Interviewer: The target is the ChrB protein from a mine drainage metagenome: MTWVTERRPHVDRCASAWFIRRFVDGKAVFRFIERGETIPRGSIPYDLPSAALGHHGRLVTFDALLAKYPRKDGGLSRMADLVRDIDLGIFRLPESHGLDHILYGLLLAEADDREILRQTHPIFEGLYRYLGGEGET

The starting nanobody, numbered sequentially like the target, is: EVQLVESGGGLVQPGGSLRLSCAASGRTIDDYNMGWFRQAPGQEREFVALIVHSDGYTDYSDSAKGRFTISRDNAKNTVYLQMNSLKPEDTGVYFCAAKLSSYGGRRYWGQGTQVTVSS

Folding the sequences together gives this model.
Amino acid sequence: MTWVTERRPHVDRCASAWFIRRFVDGKAVFRFIERGETIPRGSIPYDLPSAALGHHGRLVTFDALLAKYPRKDGGLSRMADLVRDIDLGIFRLPESHGLDHILYGLLLAEADDREILRQTHPIFEGLYRYLGGEGET
Amino acid sequence: EVQLVESGGGLVQPGGSLRLSCAASGRTIDDYNMGWFRQAPGQEREFVALIVHSDGYTDYSDSAKGRFTISRDNAKNTVYLQMNSLKPEDTGVYFCAAKLSSYGGRRYWGQGTQVTVSS
């Protein structure tokens, strides 16, 4: 399936893409649009203004994905805590500053958003396994 | 660029109350998640309270729950921290922080206001 989101993905959109590829759609293709552009027909939008898979108050897009595709997995719950910690600006968790700096630095260094998702996938996979996640390769 | 100035700190006895203010300028705070952090001498800056821009959801550290209340007044471009039942452990410099909810938002800090709780 083609999944579509806004250009210049940061922590929430990158974590969401990792989850989609890892657990929802192993053949996921990601496209990036400007805010306000027409959503491609037959694509699944996430983290866009009108998307069902998006922010709702204190919840981030990653939370919406976990609600739609529920799994009994404490590693995913801890990942959601971390994504919220960074995206909401709390920075209470030990990983938050480092992950934020790395992802922000990648956005500064890389103009191709598909490449950002490719480079961040192993980062989230490693983090997931450290947080006690299941589903090893 | 948003600029933040904290005020309302001071010396207070244990059990007392203080109300901190964070006045923002340069940009409106409507799209910012706003927070309070504190730093005791020799310690790292720690989270105290958050208020989310979109729906006003609030969150608190374990030590602040039930005693502190964060609020915002977008018309005055100001965030508040009401601190009740203060303890000596609450002593430190209190910083206001702002983070855009959208892409690329850096976290902005004020210069801090000193809170001292002593018997």

Designer: All the structures and binding outcomes we discuss are computed predictions, not measurements.

Interviewer: The first trial changes leucine 100 to glycine in the binder's CDR3 loop, where the leucine has no steady contact with the target. Does that improve the fit?

Designer: Yes, predicted binding improves, and Gly100 enters the working design. Glycine makes no steady contact either, so the contacts don't explain the gain.

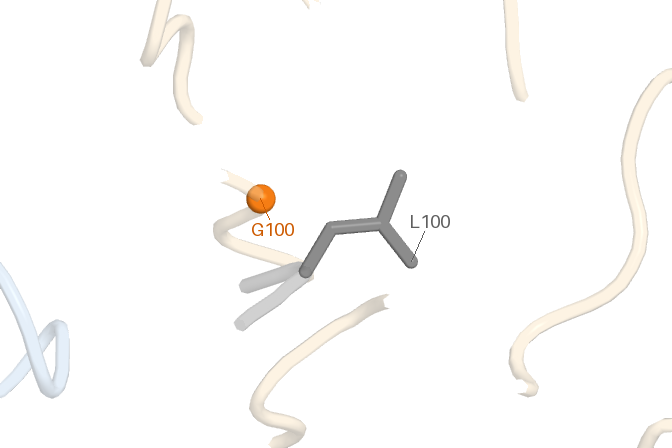
Leucine 100 to glycine, with the old side chain gray and the new orange; target residues, blue in close-ups, are too distant to appear here. The close-ups each come from a single predicted structure, whose polar contacts are dashed; the description keeps to bonds found in a majority of the models.

Interviewer: Next come glycine 100 to glutamate, glycine 104 to tyrosine and arginine 107 to lysine, all in CDR3. Gly100 has no steady partner, Gly104 grazes the target's His10, Tyr104 and Leu107, and Arg107 rests against its Phe91. Do these mutations cost any binding?

Designer: No, the predicted gain is large, and all three are kept. The binder's new Tyr104 lies against the target's Arg8, Tyr104 and Leu107 and hydrogen-bonds to Arg8. Lys107 retains the Phe91 contact, adding a hydrogen bond to target His97 and a salt bridge to target Asp100, while Glu100 only brushes target Asp87. The binder's Tyr103 also picks up the target's Glu6, Arg7 and Arg8. Added packing and charge pairing probably help, but no single mutation can take the credit.

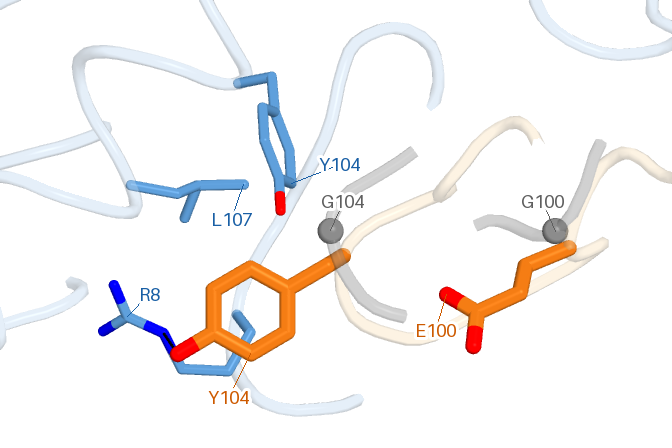
Glycine 104 to tyrosine and glycine 100 to glutamate, with target Arg8, Tyr104 and Leu107.

Interviewer: Arg106 in CDR3 leans on the target's Tyr104. Does changing arginine 106 to proline give a tighter or looser binder than the working design?

Designer: Much looser, by prediction. Proline has no steady contact, and despite new hydrogen bonds elsewhere, the binder's Asn33 loses target Asp87 and Leu88, and its Lys99 loses target Phe91. The arginine may help position the binder beyond its own contact.

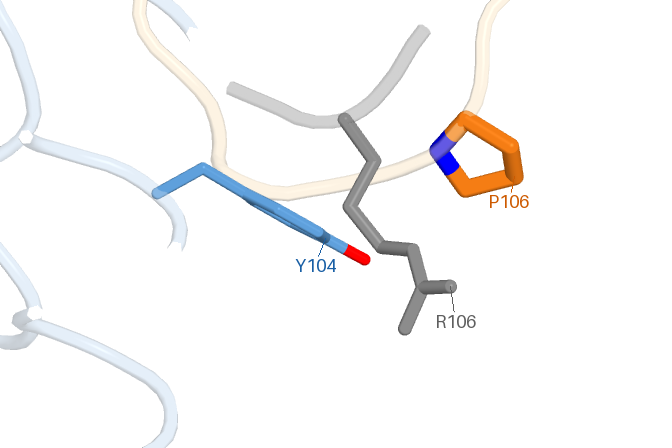
Arginine 106 to proline, with target Tyr104.

Interviewer: Tyr103 in CDR3 makes backbone hydrogen bonds with the target's Glu6 and Arg13, hydrogen-bonds to Arg7 and sits against Arg8. Does tyrosine 103 to phenylalanine improve complementarity?

Designer: No, modelled binding worsens, so tyrosine stays. Phenylalanine keeps the Arg8 and Arg13 contacts but loses the bonds to Glu6 and Arg7. This charged patch may prefer a side chain with a polar end.

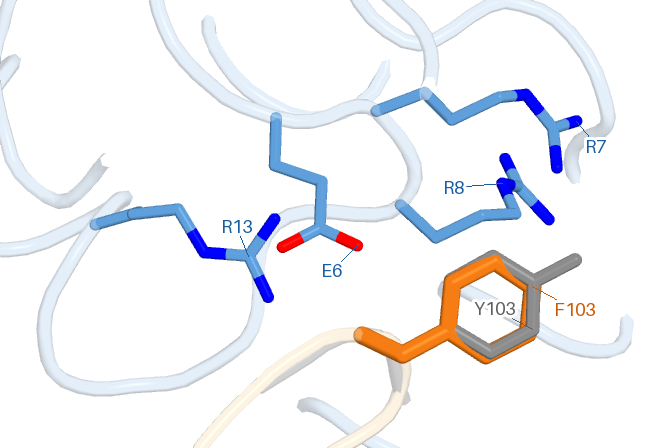
Tyrosine 103 to phenylalanine, with target Glu6, Arg7, Arg8 and Arg13.

Interviewer: In CDR2, Leu50 touches the target's Leu88 and Ile90. Do we lose anything by changing leucine 50 to valine?

Designer: No, it gains predicted binding, and Val50 joins the working design. Valine touches only Ile90, while the binder's framework residue Phe37 now reaches target Phe91. A smaller hydrophobic side chain may let this nonpolar target loop settle closer.

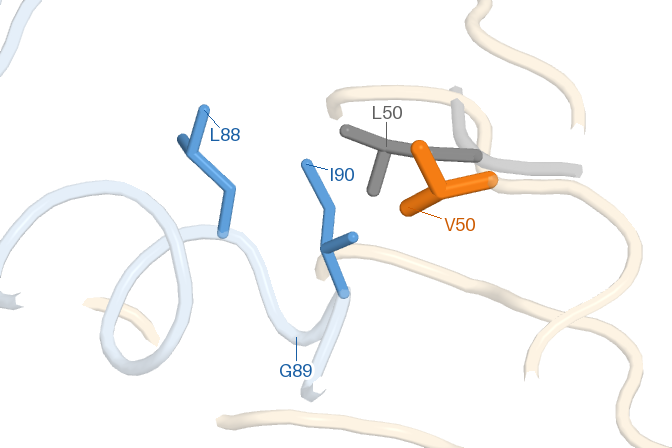
Leucine 50 to valine, with target Leu88, Gly89 and Ile90.

Interviewer: The binder's Tyr103 now rests on target Glu6 and still bonds with Glu6, Arg7 and Arg13. Is tyrosine 103 to arginine tighter or looser?

Designer: Neither; predicted affinity is about the same, and tyrosine remains. Arginine keeps only the backbone bond to Arg13, so losing the Glu6 and Arg7 bonds cannot by itself explain the phenylalanine result. A polar end may matter more than those particular bonds.

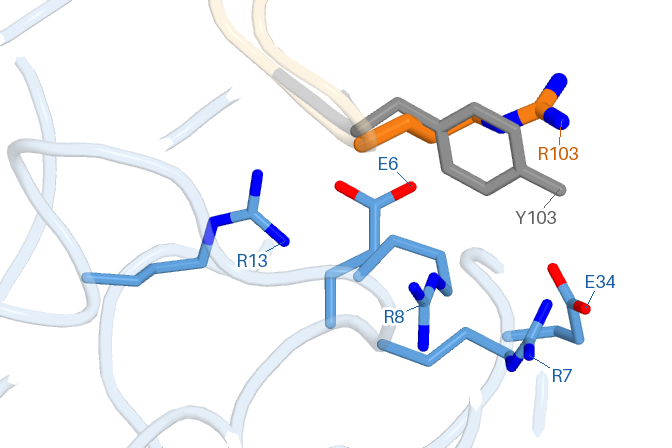
Tyrosine 103 to arginine, with target Glu6, Arg7, Arg8, Arg13 and Glu34.

Interviewer: Take tyrosine 57 to phenylalanine in CDR2, with serine 101 to glycine and tyrosine 104 to histidine in CDR3. Tyr57 contacts target Arg58, Ser101 skims target His55 and Asp87, and Tyr104 covers the target's Arg8, Tyr104 and Leu107. Is the fit better?

Designer: No, computed binding is far worse. Phe57 keeps Arg58 and Gly101 still skims Asp87, but His104 only grazes the target's His10 and Tyr104, and the binder's Tyr103 loses its hydrogen bonds. Lost packing at 104 is a plausible cause, though this trial doesn't isolate it.

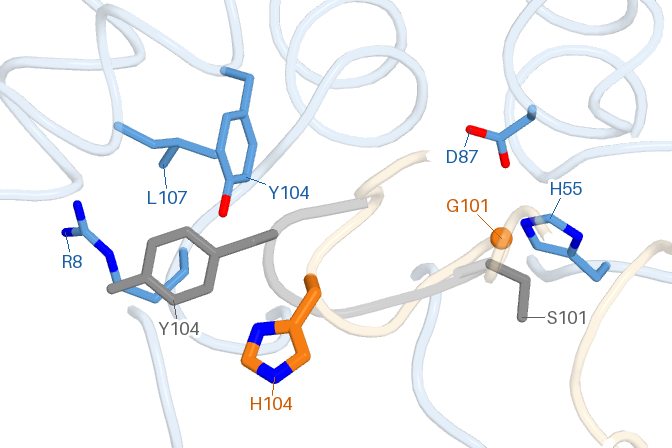
Tyrosine 104 to histidine and serine 101 to glycine, with target Arg8, His55, Asp87, Tyr104 and Leu107.

Interviewer: Another trial combines asparagine 33 to leucine, serine 54 to lysine and serine 101 to glycine. Asn33, in CDR1, hydrogen-bonds to the backbone of target Asp87 and touches Leu88. Ser54, in CDR2, brushes target Gly57, as Ser101 does His55 and Asp87. Is there a cost?

Designer: Yes, a large predicted loss. The variant cannot be placed reliably on the target, so there are no new contacts to interpret. Leucine cannot make asparagine's side-chain hydrogen bond, but any of the mutations could contribute.

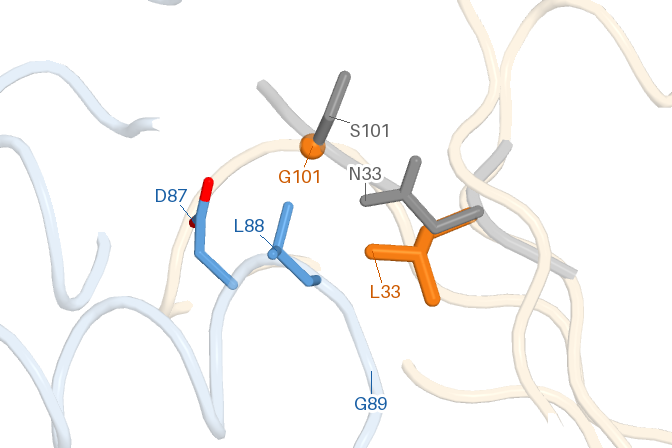
Asparagine 33 to leucine and serine 101 to glycine, laid onto the earlier design's pose, with target Asp87, Leu88 and Gly89.

Interviewer: Ser102 in CDR3 makes only glancing contact with the target's Glu6, Arg13 and Arg35. Does serine 102 to glutamate tighten or loosen binding?

Designer: It is predicted to loosen it. Glutamate forms a salt bridge with Arg35 but also sits near the target's acidic Glu6 and Asp47, and the binder's Tyr103 loses its bonds to Glu6 and Arg7. Repulsion probably outweighs the new charge pair.

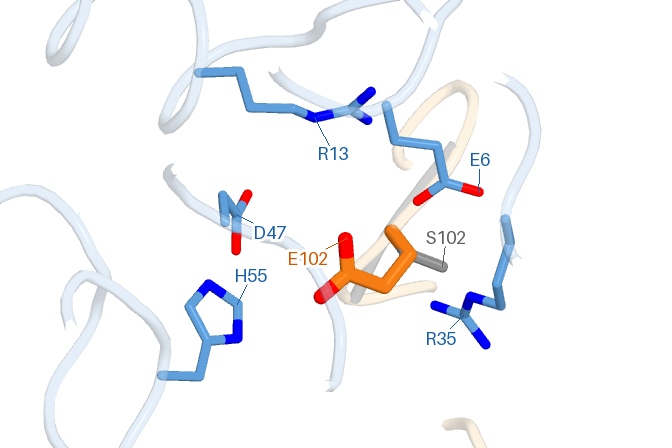
Serine 102 to glutamate, with target Glu6, Arg13, Arg35, Asp47 and His55.

Interviewer: What about asparagine 33 to glycine alone, at the binder position that meets target Asp87 and Leu88? Does complementarity improve?

Designer: No, predicted binding falls sharply, and no dependable bound arrangement emerges. This mutation does isolate position 33. I infer that the asparagine's amide, bonding to the Asp87 backbone, helps anchor the binder on the target.

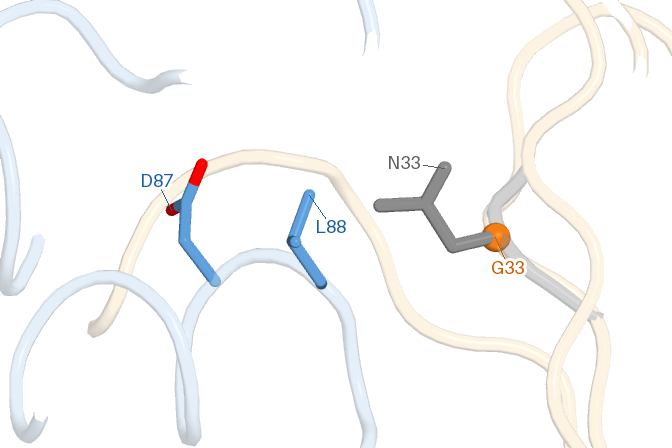
Asparagine 33 to glycine, laid onto the earlier design's pose, with target Asp87 and Leu88.

Interviewer: The binder's Val50 sits against target Ile90. Does valine 50 to tryptophan cost us anything?

Designer: Yes, much of the predicted binding is lost, and the binder's placement becomes uncertain. Tryptophan is probably too bulky for this spot, which fits valine also doing better than leucine.

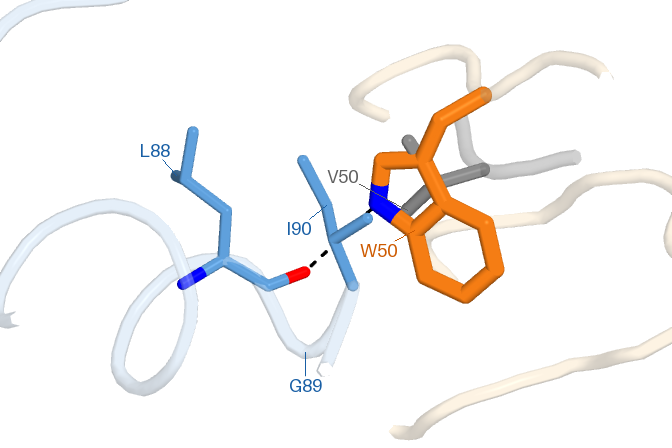
Valine 50 to tryptophan, with target Leu88, Gly89 and Ile90.

Interviewer: The binder's Tyr104 lies across the target's Arg8, Tyr104 and Leu107. Is tyrosine 104 to proline tighter or looser than the working design?

Designer: Far looser in the predictions. Proline touches only the target's Tyr104, and the binder's Tyr103 gives up its hydrogen bonds while gaining contact with Leu107. Proline probably covers too little of this surface, and its constrained backbone may reshape the loop.

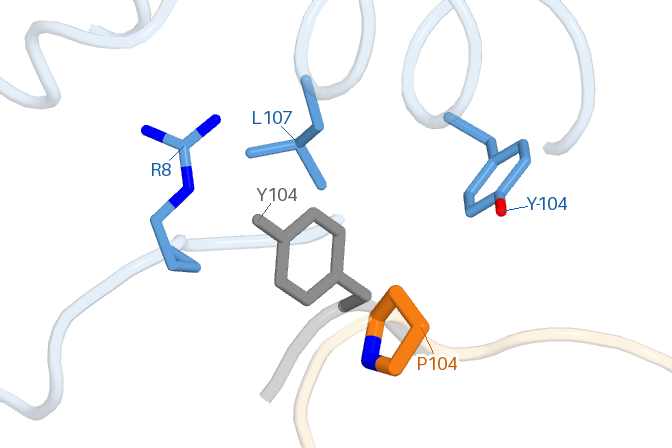
Tyrosine 104 to proline, with target Arg8, Tyr104 and Leu107.

Interviewer: Asp55 in CDR2 rests on the target's Gly57. Does aspartate 55 to asparagine make a better match?

Designer: No, expected binding is essentially unchanged, so aspartate stays. Asparagine has a similar shape and makes the same contact, suggesting that the negative charge matters little here.

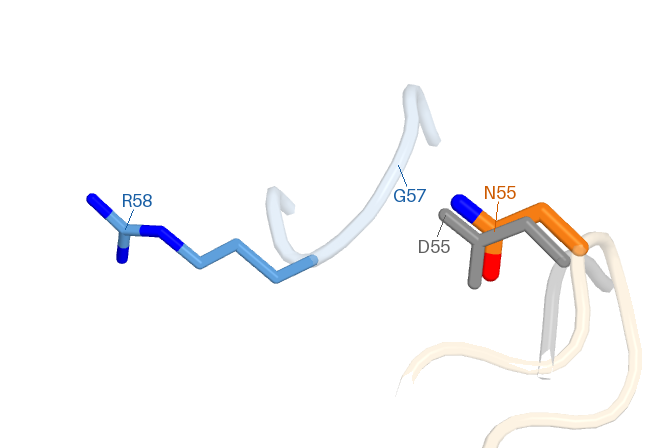
Aspartate 55 to asparagine, with target Gly57 and Arg58.

Interviewer: Now consider serine 54 to leucine, aspartate 55 to alanine and tyrosine 103 to tryptophan together. Ser54 grazes target Gly57, Asp55 rests on it, and Tyr103 bonds with target Glu6, Arg7 and Arg13. Is any binding lost?

Designer: Yes, the computed loss is large. Leu54 has no steady contact and Ala55 scarcely reaches Gly57. Trp103 lies against target Arg8 and keeps the Arg13 backbone bond, but loses Glu6 and Arg7. That resembles phenylalanine, so a largely nonpolar ring may again be unhelpful, though the CDR2 mutations could share the blame.

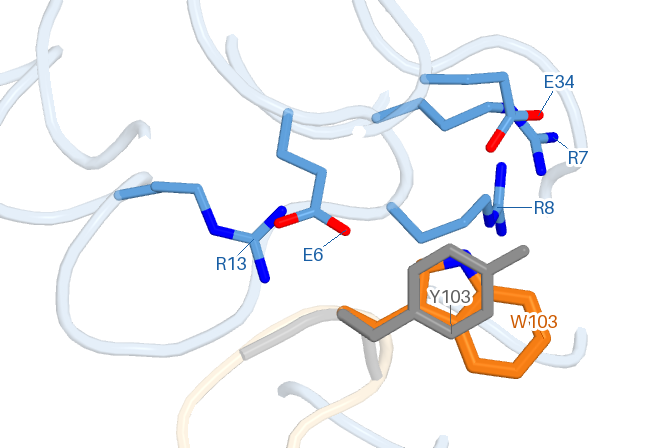
Tyrosine 103 to tryptophan, with target Glu6, Arg7, Arg8, Arg13 and Glu34.

Interviewer: Back at the binder residue covering target Arg8, Tyr104 and Leu107, which way does tyrosine 104 to threonine move affinity?

Designer: Toward looser predicted binding. Threonine still touches the target's Tyr104 and Leu107 and adds a backbone hydrogen bond with its His10. But the Arg8 contact goes, as do the bonds from binder Tyr103 to target Glu6 and Arg7. The histidine and proline variants lose these too, so tyrosine's reach may both cover Arg8 and steady its neighbour.

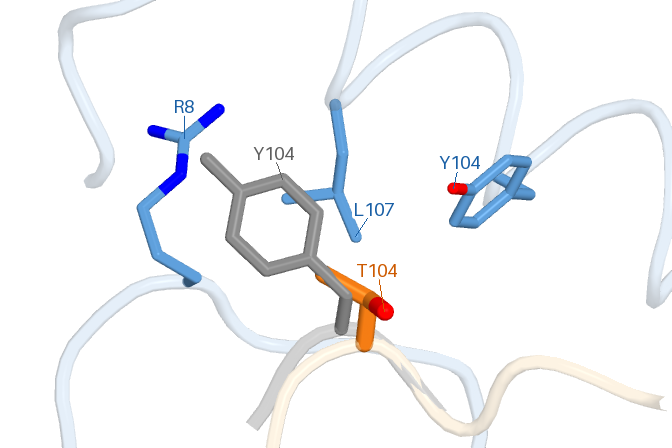
Tyrosine 104 to threonine, with target Arg8, Tyr104 and Leu107.

Interviewer: Tyr57 in CDR2 leans against target Arg58. Does tyrosine 57 to alanine improve the interface?

Designer: No, modelled binding stays about level, and tyrosine is retained. Alanine still touches Arg58, and the binder's Asp59 gains a salt bridge with that arginine. Either the ring contributes little or the new pairing compensates.

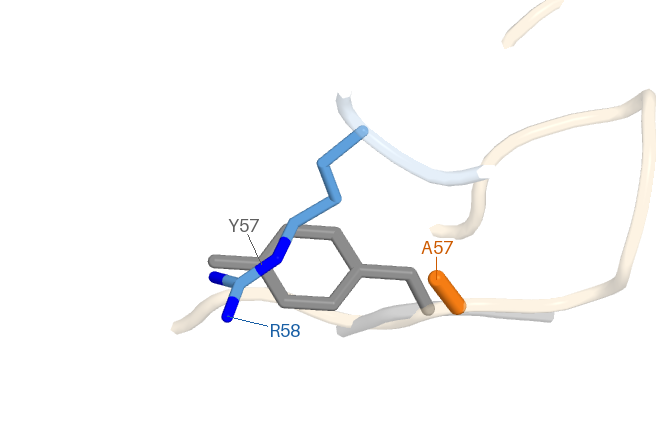
Tyrosine 57 to alanine, with target Arg58.

Interviewer: Lys107 in CDR3 touches the target's Phe91, hydrogen-bonds to its His97 and His101, and forms a salt bridge with its Asp100. Does lysine 107 to glutamine carry a cost?

Designer: Yes, predicted binding weakens. Glutamine keeps only Phe91, which the binder's Phe37 and Lys99 stop touching, and new contacts elsewhere don't make up the difference. A shorter, neutral side chain cannot form the Asp100 salt bridge, which probably explains part of the loss.

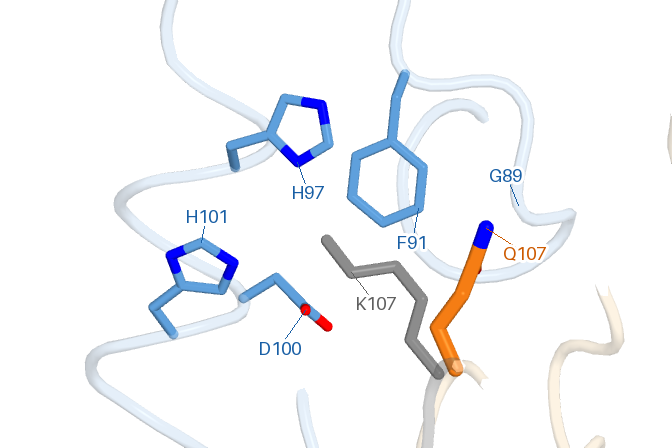
Lysine 107 to glutamine, with target Gly89, Phe91, His97, Asp100 and His101.

Interviewer: And arginine 106 to leucine, where the binder's arginine lies against target Tyr104: tighter or looser?

Designer: Much looser, as modelled. Leucine makes no steady contact. The binder's Asn33 shifts its hydrogen bond from target Asp87 to Leu88, and its Phe37 and Lys99 lose target Phe91 and Ile86 respectively, though its Ser102 gains backbone bonds. Since proline also disturbs Asn33, arginine's long side chain resting on the aromatic ring may keep the wider interface aligned.

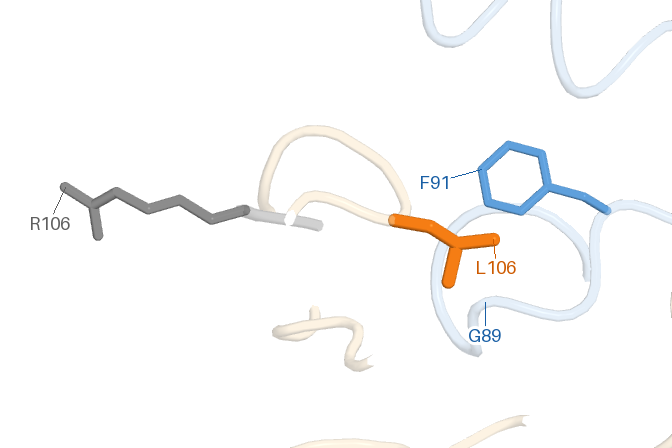
Arginine 106 to leucine, with the old binder laid onto the new pose and target Gly89 and Phe91 drawn.

Interviewer: Which design comes out best overall?

Designer: The working design carrying leucine 50 to valine, leucine 100 to glutamate by way of glycine, glycine 104 to tyrosine and arginine 107 to lysine. It is predicted to bind far better than the start, with a confidently modelled interface. Its sequence is: EVQLVESGGGLVQPGGSLRLSCAASGRTIDDYNMGWFRQAPGQEREFVAVIVHSDGYTDYSDSAKGRFTISRDNAKNTVYLQMNSLKPEDTGVYFCAAKESSYYGRKYWGQGTQVTVSS

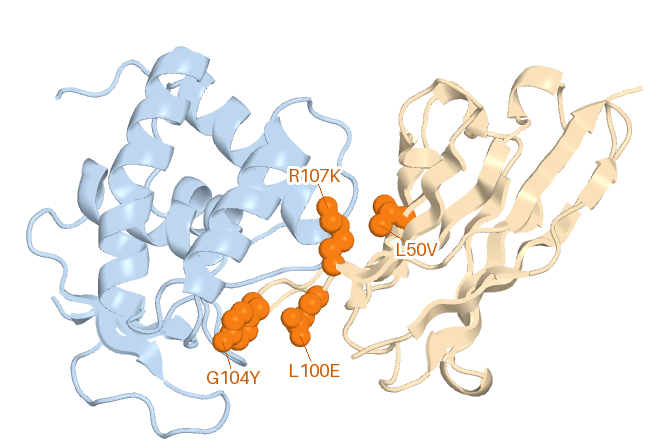
The whole final complex, with the target pale blue, the binder pale orange and side chains that differ from the start as orange spheres.

Interviewer: So what does this target want from a binder?

Designer: The predictions favor a hydrophobic surface against the target's Leu88, Ile90 and Phe91, supplied by the binder's Phe37, Phe47, Val52 and a compact Val50, with Asn33 bonding to the target's Asp87 backbone. In CDR3 they favor tyrosine at 104 to span target Arg8, Tyr104 and Leu107, arginine at 106 against that same target tyrosine, and lysine at 107 for target Asp100 and the nearby histidines. Binder position 103 accepts tyrosine or arginine, both polar at the tip, while 55 and 57 tolerate asparagine and alanine respectively. The binder's Asp59 and Lys99 form salt bridges with target Arg92 and Asp100, although, like Phe37, Phe47 and Val52, they are untested by mutation.

The predictions argue against great bulk at binder position 50, removing the side chain at 33, glutamate at 102 beside the target's acidic residues, phenylalanine at 103, smaller residues at 104, proline or leucine at 106, and neutral glutamine at 107.